# Mutating a minibinder against a Streptomyces XRE family transcriptional regulator

Target sequence: MTNTPFRDTASALALRMDYIAMQVGCDRARSHSWWRNVVEYGPWKGQQGRTAPPSPDEWAGIAKLFGTTEEQVRAMIAADWFGVQTGSEVSARVMNLAPLLDELTEKEAAAVGVVIRSMR

Starting binder: QSPREINILLGFLVEITKEVITGRKAAEAALGRKLSDEESLEIVARVGAKELKLYRELMARMQ

Structure prediction before any mutation:
Amino acid sequence: MTNTPFRDTASALALRMDYIAMQVGCDRARSHSWWRNVVEYGPWKGQQGRTAPPSPDEWAGIAKLFGTTEEQVRAMIAADWFGVQTGSEVSARVMNLAPLLDELTEKEAAAVGVVIRSMR
Amino acid sequence: QSPREINILLGFLVEITKEVITGRKAAEAALGRKLSDEESLEIVARVGAKELKLYRELMARMQ
């Protein structure tokens, strides 16, 4: 099974927003057509390497769209485009979400946890 | 759990959390007061039902 966290995250977002909204949501770091190609074809796909990995100056906008850190965006890019997997990637991603999760009230967090467990 | 399933679940966790926070803040701004626990949990229930439907659609397409 191929580990493609970047594409998987982008695909999930594409269920709730169109590719133009993804372009706006990442502060236009990547165009709507690049997002479409990543979702529909994957990393490195398309003619002439259209879905090349985002450059470091684009990671901040993508992190904003994904609701995560630039460090996590870098790790996702490494996995999707370069096949680099880390044994603690999931733990680091959860820990990097802590500031966002801390904005939930305790009761909201418990209820969100129930929803996530229902998806399993 | 497969890495693919975990990546998808983390994405939904992020989106649900953002929607709940945004919804609560918008409601509090409109009302001029903080929401009760019951009111904020209603937001979680609404967001959760929507996101569960999206999750099921995604998983059905991946089969």

Nothing here was measured experimentally; all structures and binding effects are computational predictions.

## Design 1: p.Thr17Trp and p.Tyr55Val

Introduced into the starting binder, our first template, p.Thr17Trp and p.Tyr55Val were a large setback for predicted binding. Thr17 on helix 1 had rested against target Leu100, Leu101 and Leu104, while Tyr55 on helix 2 had engaged target Met119. The variant could not be placed reliably. Tryptophan may have crowded the leucines, but the two mutations could not be separated.

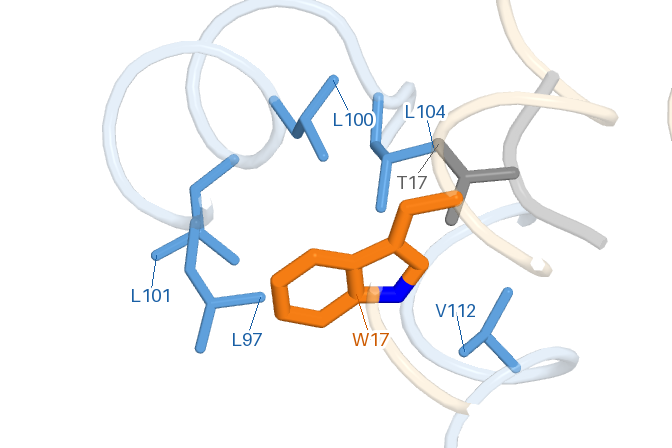
Position 17 in p.Thr17Trp near target Leu100, Leu101 and Leu104, with the old side chain gray, the new one orange and target residues blue. The close-ups each come from a single predicted structure, whose polar contacts are dashed; only those that persist from model to model count as bonds in the text.

## Design 2: p.Tyr55Leu

Alone, p.Tyr55Leu rendered the binder less sticky in the model, and its placement became uncertain. Tyr55 had both lain against target Met119 and hydrogen-bonded to its backbone. Leucine offered a greasy surface but no hydroxyl, which probably mattered.

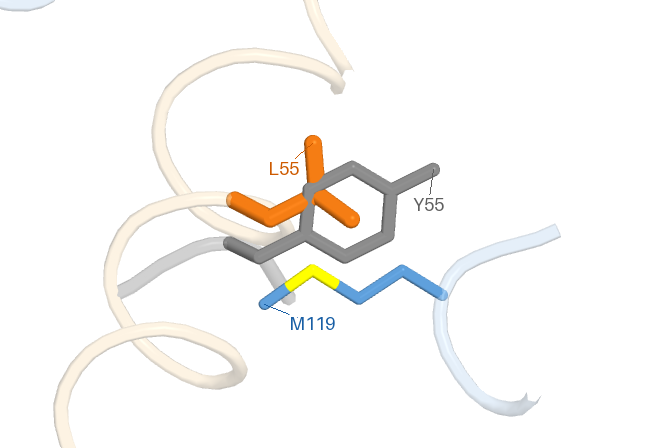
The p.Tyr55Leu mutation beside target Met119.

## Design 3: p.Lys25Asn and p.Tyr55Leu

All told, the variant with p.Lys25Asn and p.Tyr55Leu was predicted to bind more weakly than the template. Leu55 reached target Met119 here, but without the hydrogen bond. On helix 1, the short, neutral Asn25 gave up lysine's salt bridge to target Glu103. Since p.Tyr55Leu had already hurt alone, the cost of losing that bridge remained unclear.

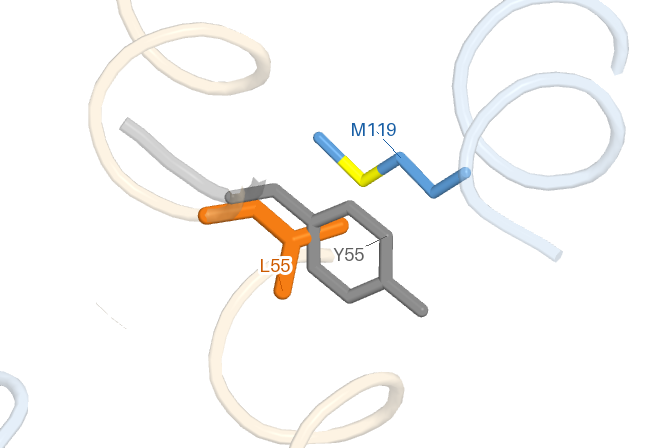
Target Met119 and the p.Tyr55Leu mutation in the double variant.

## Design 4: p.Leu58Asn

Once p.Leu58Asn was made, the binder was expected to grip more loosely than the template. Leu58 on helix 2 had covered target Ala12 and Leu15, and the variant had no dependable bound position. A polar amide was presumably a poor partner for that nonpolar patch.

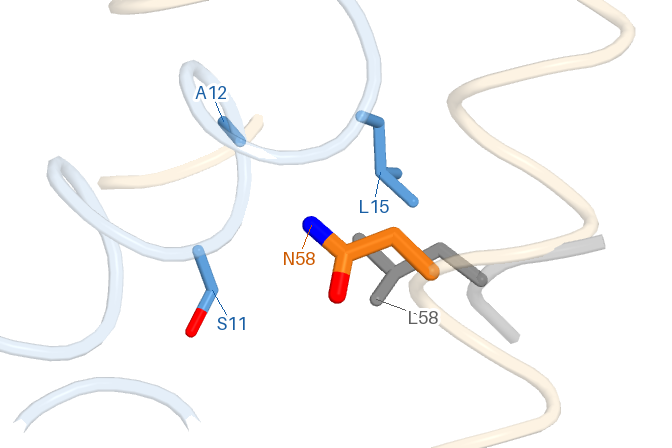
The p.Leu58Asn mutation with target Ser11, Ala12 and Leu15.

## Design 5: p.Val14Ile

In the calculations, p.Val14Ile seemed to diminish affinity. Isoleucine on helix 1 met target Leu97 just as valine had, gaining no new partner. Meanwhile, the binder's N-terminal end lost contacts with target Asn3, Val90 and Arg120, so the extra branched bulk may have nudged the helix.

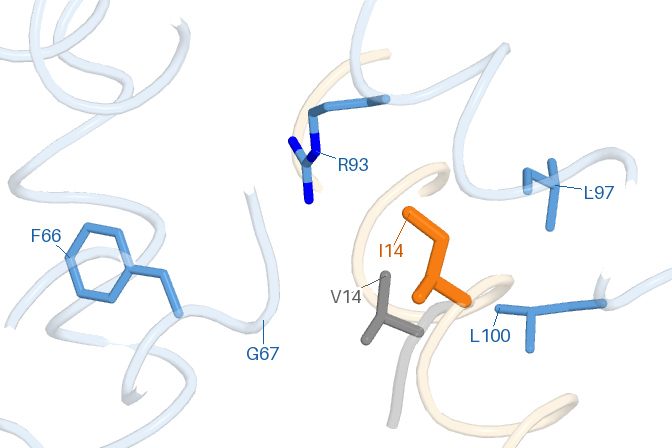
The p.Val14Ile mutation among target Phe66, Gly67 and Leu97.

## Design 6: p.Thr17Ser

Relative to the template, p.Thr17Ser made the modelled interaction weaker. Serine kept target Leu100 but lost Leu101 and Leu104, and the binder's N-terminal contacts also thinned. Removing the methyl group left a hydroxyl among leucines, plausibly an awkward arrangement.

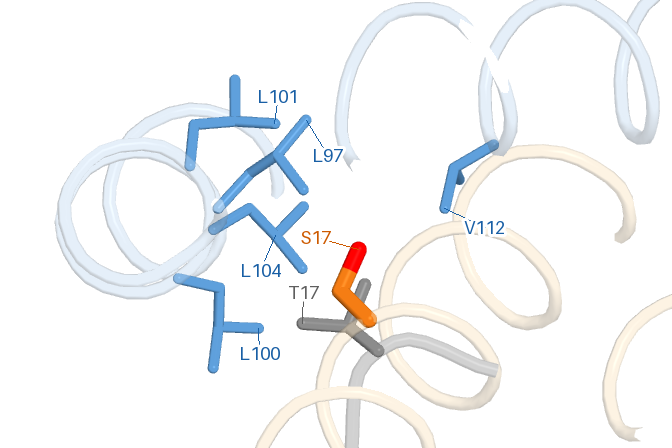
The p.Thr17Ser mutation facing target Leu100, Leu101 and Leu104.

## Design 7: p.Val14Gln and p.Leu54Tyr

Together, p.Val14Gln and p.Leu54Tyr were an improvement for predicted binding, and this design became the template. Gln14 retained the contact with target Leu97 and added hydrogen bonds to the backbone of target Phe66 and Gly67, which neither valine nor isoleucine could offer. On helix 2, Leu54 had only grazed target Leu15 and Arg16, whereas tyrosine settled against both. Either mutation could have supplied the gain.

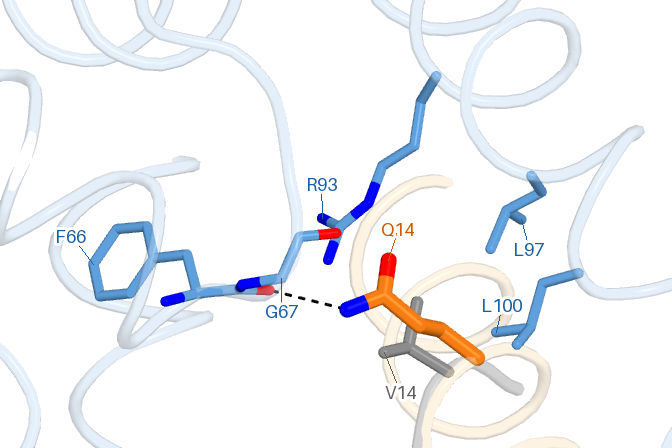
The p.Val14Gln mutation with target Phe66, Gly67 and Leu97.

## Design 8: p.Phe12Ser and p.Leu58Ile

The pair p.Phe12Ser and p.Leu58Ile left the binder less sticky, by prediction. Phe12 on helix 1 had spanned target Ala12 and Met119; serine reached only the methionine. Ile58 left target Ser11, Ala12 and Leu15 for Met1. The whole binder shifted, and its Arg4 lost a salt bridge to target Asp8. Both original side chains may have helped seat it.

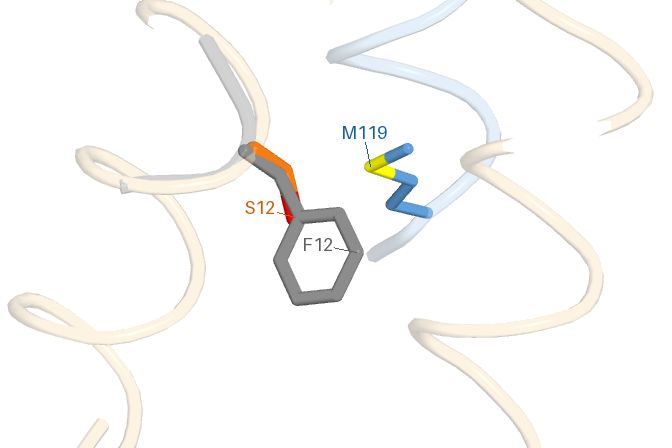
The p.Phe12Ser mutation near target Met119, with the old binder laid onto the new pose.

## Design 9: p.Gly11Ile

Overall, the p.Gly11Ile variant was computed to bind more strongly, and it was carried forward. Gly11 on helix 1 had scarcely reached target Arg93, while isoleucine lay against both Thr9 and Arg93 of the target. It probably filled empty space, and replacing glycine may also have steadied the helix.

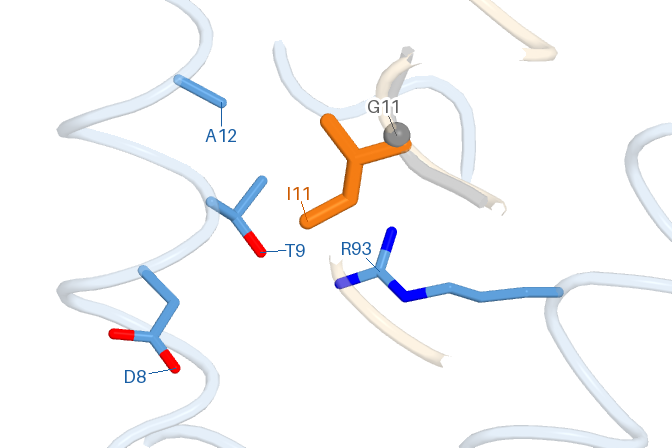
The p.Gly11Ile mutation among target Asp8, Thr9, Ala12 and Arg93.

## Design 10: p.Asn7Asp

With p.Asn7Asp in place, the predicted grip was looser than the template's. Asn7 on helix 1 had hydrogen-bonded to target Arg93, and aspartate made a salt bridge instead, while binder Ile6 lost target Val90. An exposed ion pair may not repay the cost of stripping water from its charges, though the contacts alone did not settle the cause.

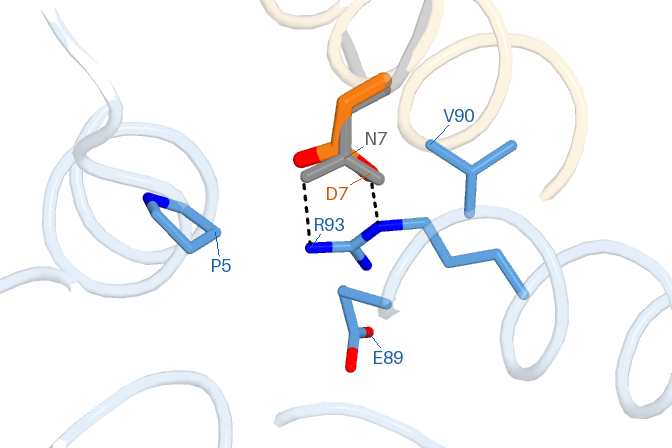
The p.Asn7Asp mutation near target Val90 and Arg93.

## Design 11: p.Asn7Thr and p.Glu57Ala

In combination, p.Asn7Thr and p.Glu57Ala appeared to lower modelled affinity. Thr7 still touched target Arg93 but made no hydrogen bond, and Ala57 on helix 2 largely surrendered glutamate's contact with target Leu15. Both side chains were shorter, and either loss of reach could have been responsible.

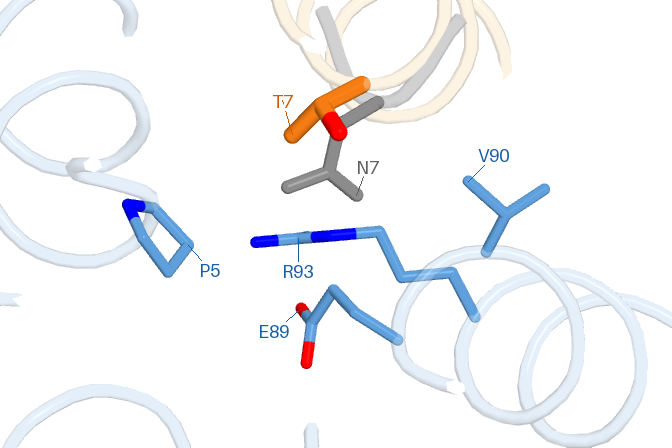
The p.Asn7Thr mutation near target Val90 and Arg93.

## Design 12: p.Leu13Asn

Compared with the template, p.Leu13Asn made the predicted interaction far weaker, with no trustworthy binding arrangement. Leu13 on helix 1 had nestled among target Leu97, Leu101 and Ile116. An amide there would likely lose its water without finding replacement partners, which suggested that this leucine was a hydrophobic anchor.

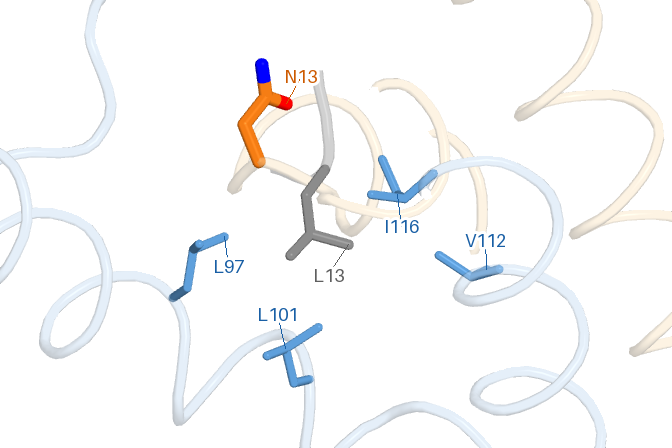
The p.Leu13Asn mutation among target Leu97, Leu101 and Ile116, with the variant laid onto the earlier design's pose.

## Design 13: p.Ser40Phe and p.Glu51Asn

Introduced on helix 2, p.Ser40Phe and p.Glu51Asn were a roughly neutral change for predicted binding, and the template stayed. Phenylalanine found only target Glu108, as serine had. Asn51 exchanged a salt bridge with target Arg16 for a hydrogen bond, while binder Glu19 picked up a bridge to that arginine, perhaps compensating.

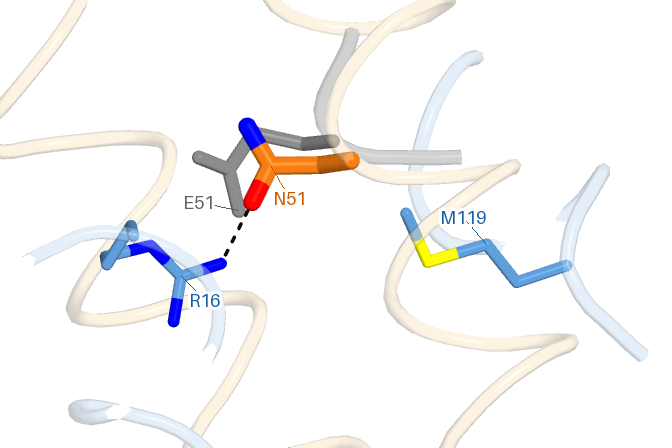
The p.Glu51Asn mutation with target Arg16 and Met119.

## Design 14: p.Ile6Val and p.Arg61Ser

In the model, p.Ile6Val and p.Arg61Ser made the binder less sticky. Valine on helix 1 no longer held isoleucine's contact with target Val90, and Ser61 on helix 2 lost arginine's marginal approach to target Leu15. The Val90 contact looked the more substantial loss, but neither mutation was tried alone.

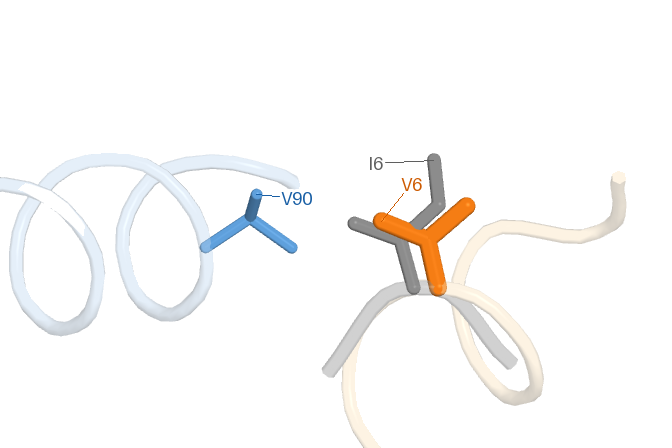
The p.Ile6Val mutation opposite target Val90.

## Design 15: p.Thr17Ala

On balance, the p.Thr17Ala variant was predicted to bind more strongly, and it became the template. Contacts explained little: alanine only brushed target Leu100 and Leu104 and lost Leu101, though binder Ile21 gained Leu100. Because serine had hurt, small size could not be the whole answer. Alanine probably helped by favoring the helix and removing a hydroxyl from nonpolar surroundings.

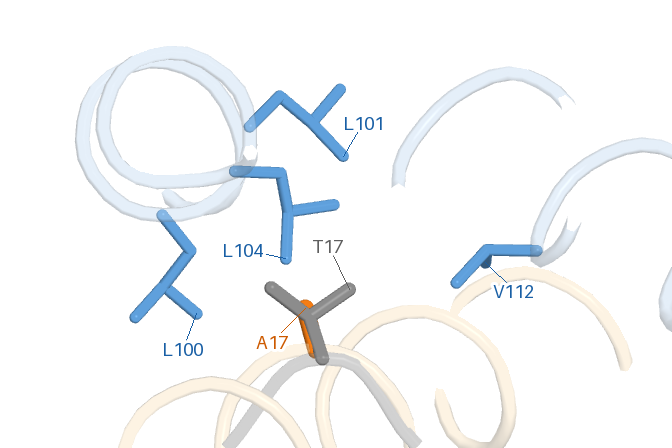
The p.Thr17Ala mutation facing target Leu100, Leu101 and Leu104.

## Design 16: p.Tyr54Lys

After p.Tyr54Lys, the binder was expected to grip far more loosely than the template. Lysine still lay along target Leu15 and Arg16, but brought a positive charge close to the arginine. Repulsion, along with loss of the aromatic face, was the likely cause.

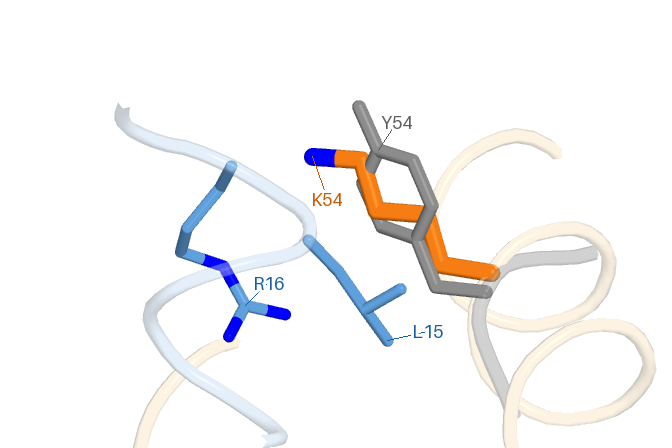
The p.Tyr54Lys mutation beside target Leu15 and Arg16.

## Design 17: p.Glu15Phe and p.Ile21Val

Jointly, p.Glu15Phe and p.Ile21Val seemed to enhance computed affinity, and both were kept. On helix 1, Phe15 retained glutamate's contacts with target Leu13 and Arg16 and added Ala12, a largely nonpolar surface suited to a ring. Val21 kept target Glu103 and Leu104 but released Leu100, while binder Ala17 settled against both leucines. Their separate contributions were unresolved.

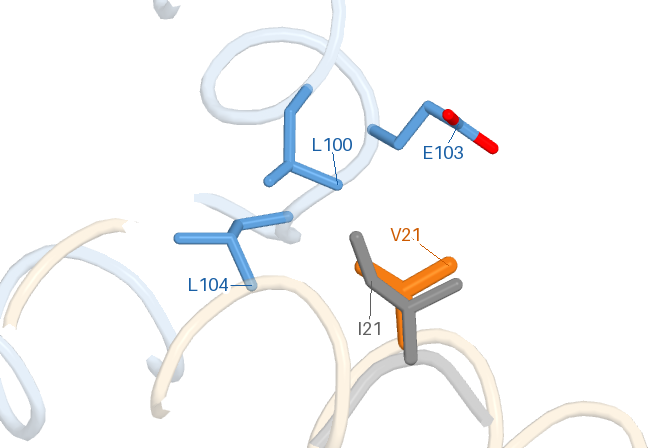
The p.Ile21Val mutation with target Leu100, Glu103 and Leu104.

## What the predictions favored

Design 17 was the best overall, with a confidently modelled interface and far better predicted binding than the start. It carried p.Gly11Ile, p.Val14Gln, p.Glu15Phe, p.Thr17Ala, p.Ile21Val and p.Leu54Tyr.

Final binder: QSPREINILLIFLQFIAKEVVTGRKAAEAALGRKLSDEESLEIVARVGAKELKYYRELMARMQ

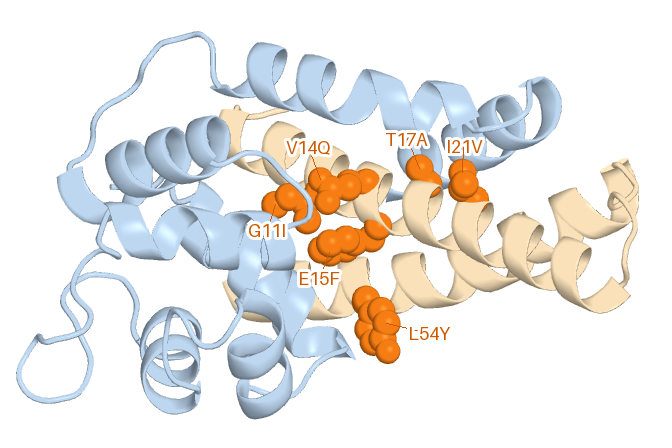
The final complex, with the target pale blue, the binder pale orange and side chains differing from the start as orange spheres.

Along binder helix 1, the predictions favored nonpolar side chains of the right size: Leu13 against target Leu101 and Ile116, Ala17 against Leu100 and Leu104, and Ile11 beside Thr9. On helix 2, they favored Leu58 near target Ala12, and Tyr55 with its hydrogen bond to the Met119 backbone. Neutral Asn7 was preferred opposite target Arg93.

Support for binder Gln14 at the target's Phe66 and Gly67 backbone, for Val21, and for rings at 12 and 15 came only from paired mutations. Tyr54, against target Leu15 and Arg16, also arrived in a pair but clearly outperformed lysine. Salt bridges from binder Arg4, Arg24, Lys25, Asp37 and Glu51 persisted, though none was tested alone.

The predictions argued against polar replacements at binder positions 13 and 58, a hydroxyl at 17, isoleucine at 14, aspartate at 7, leucine at 55, and a positive charge at 54 beside target Arg16.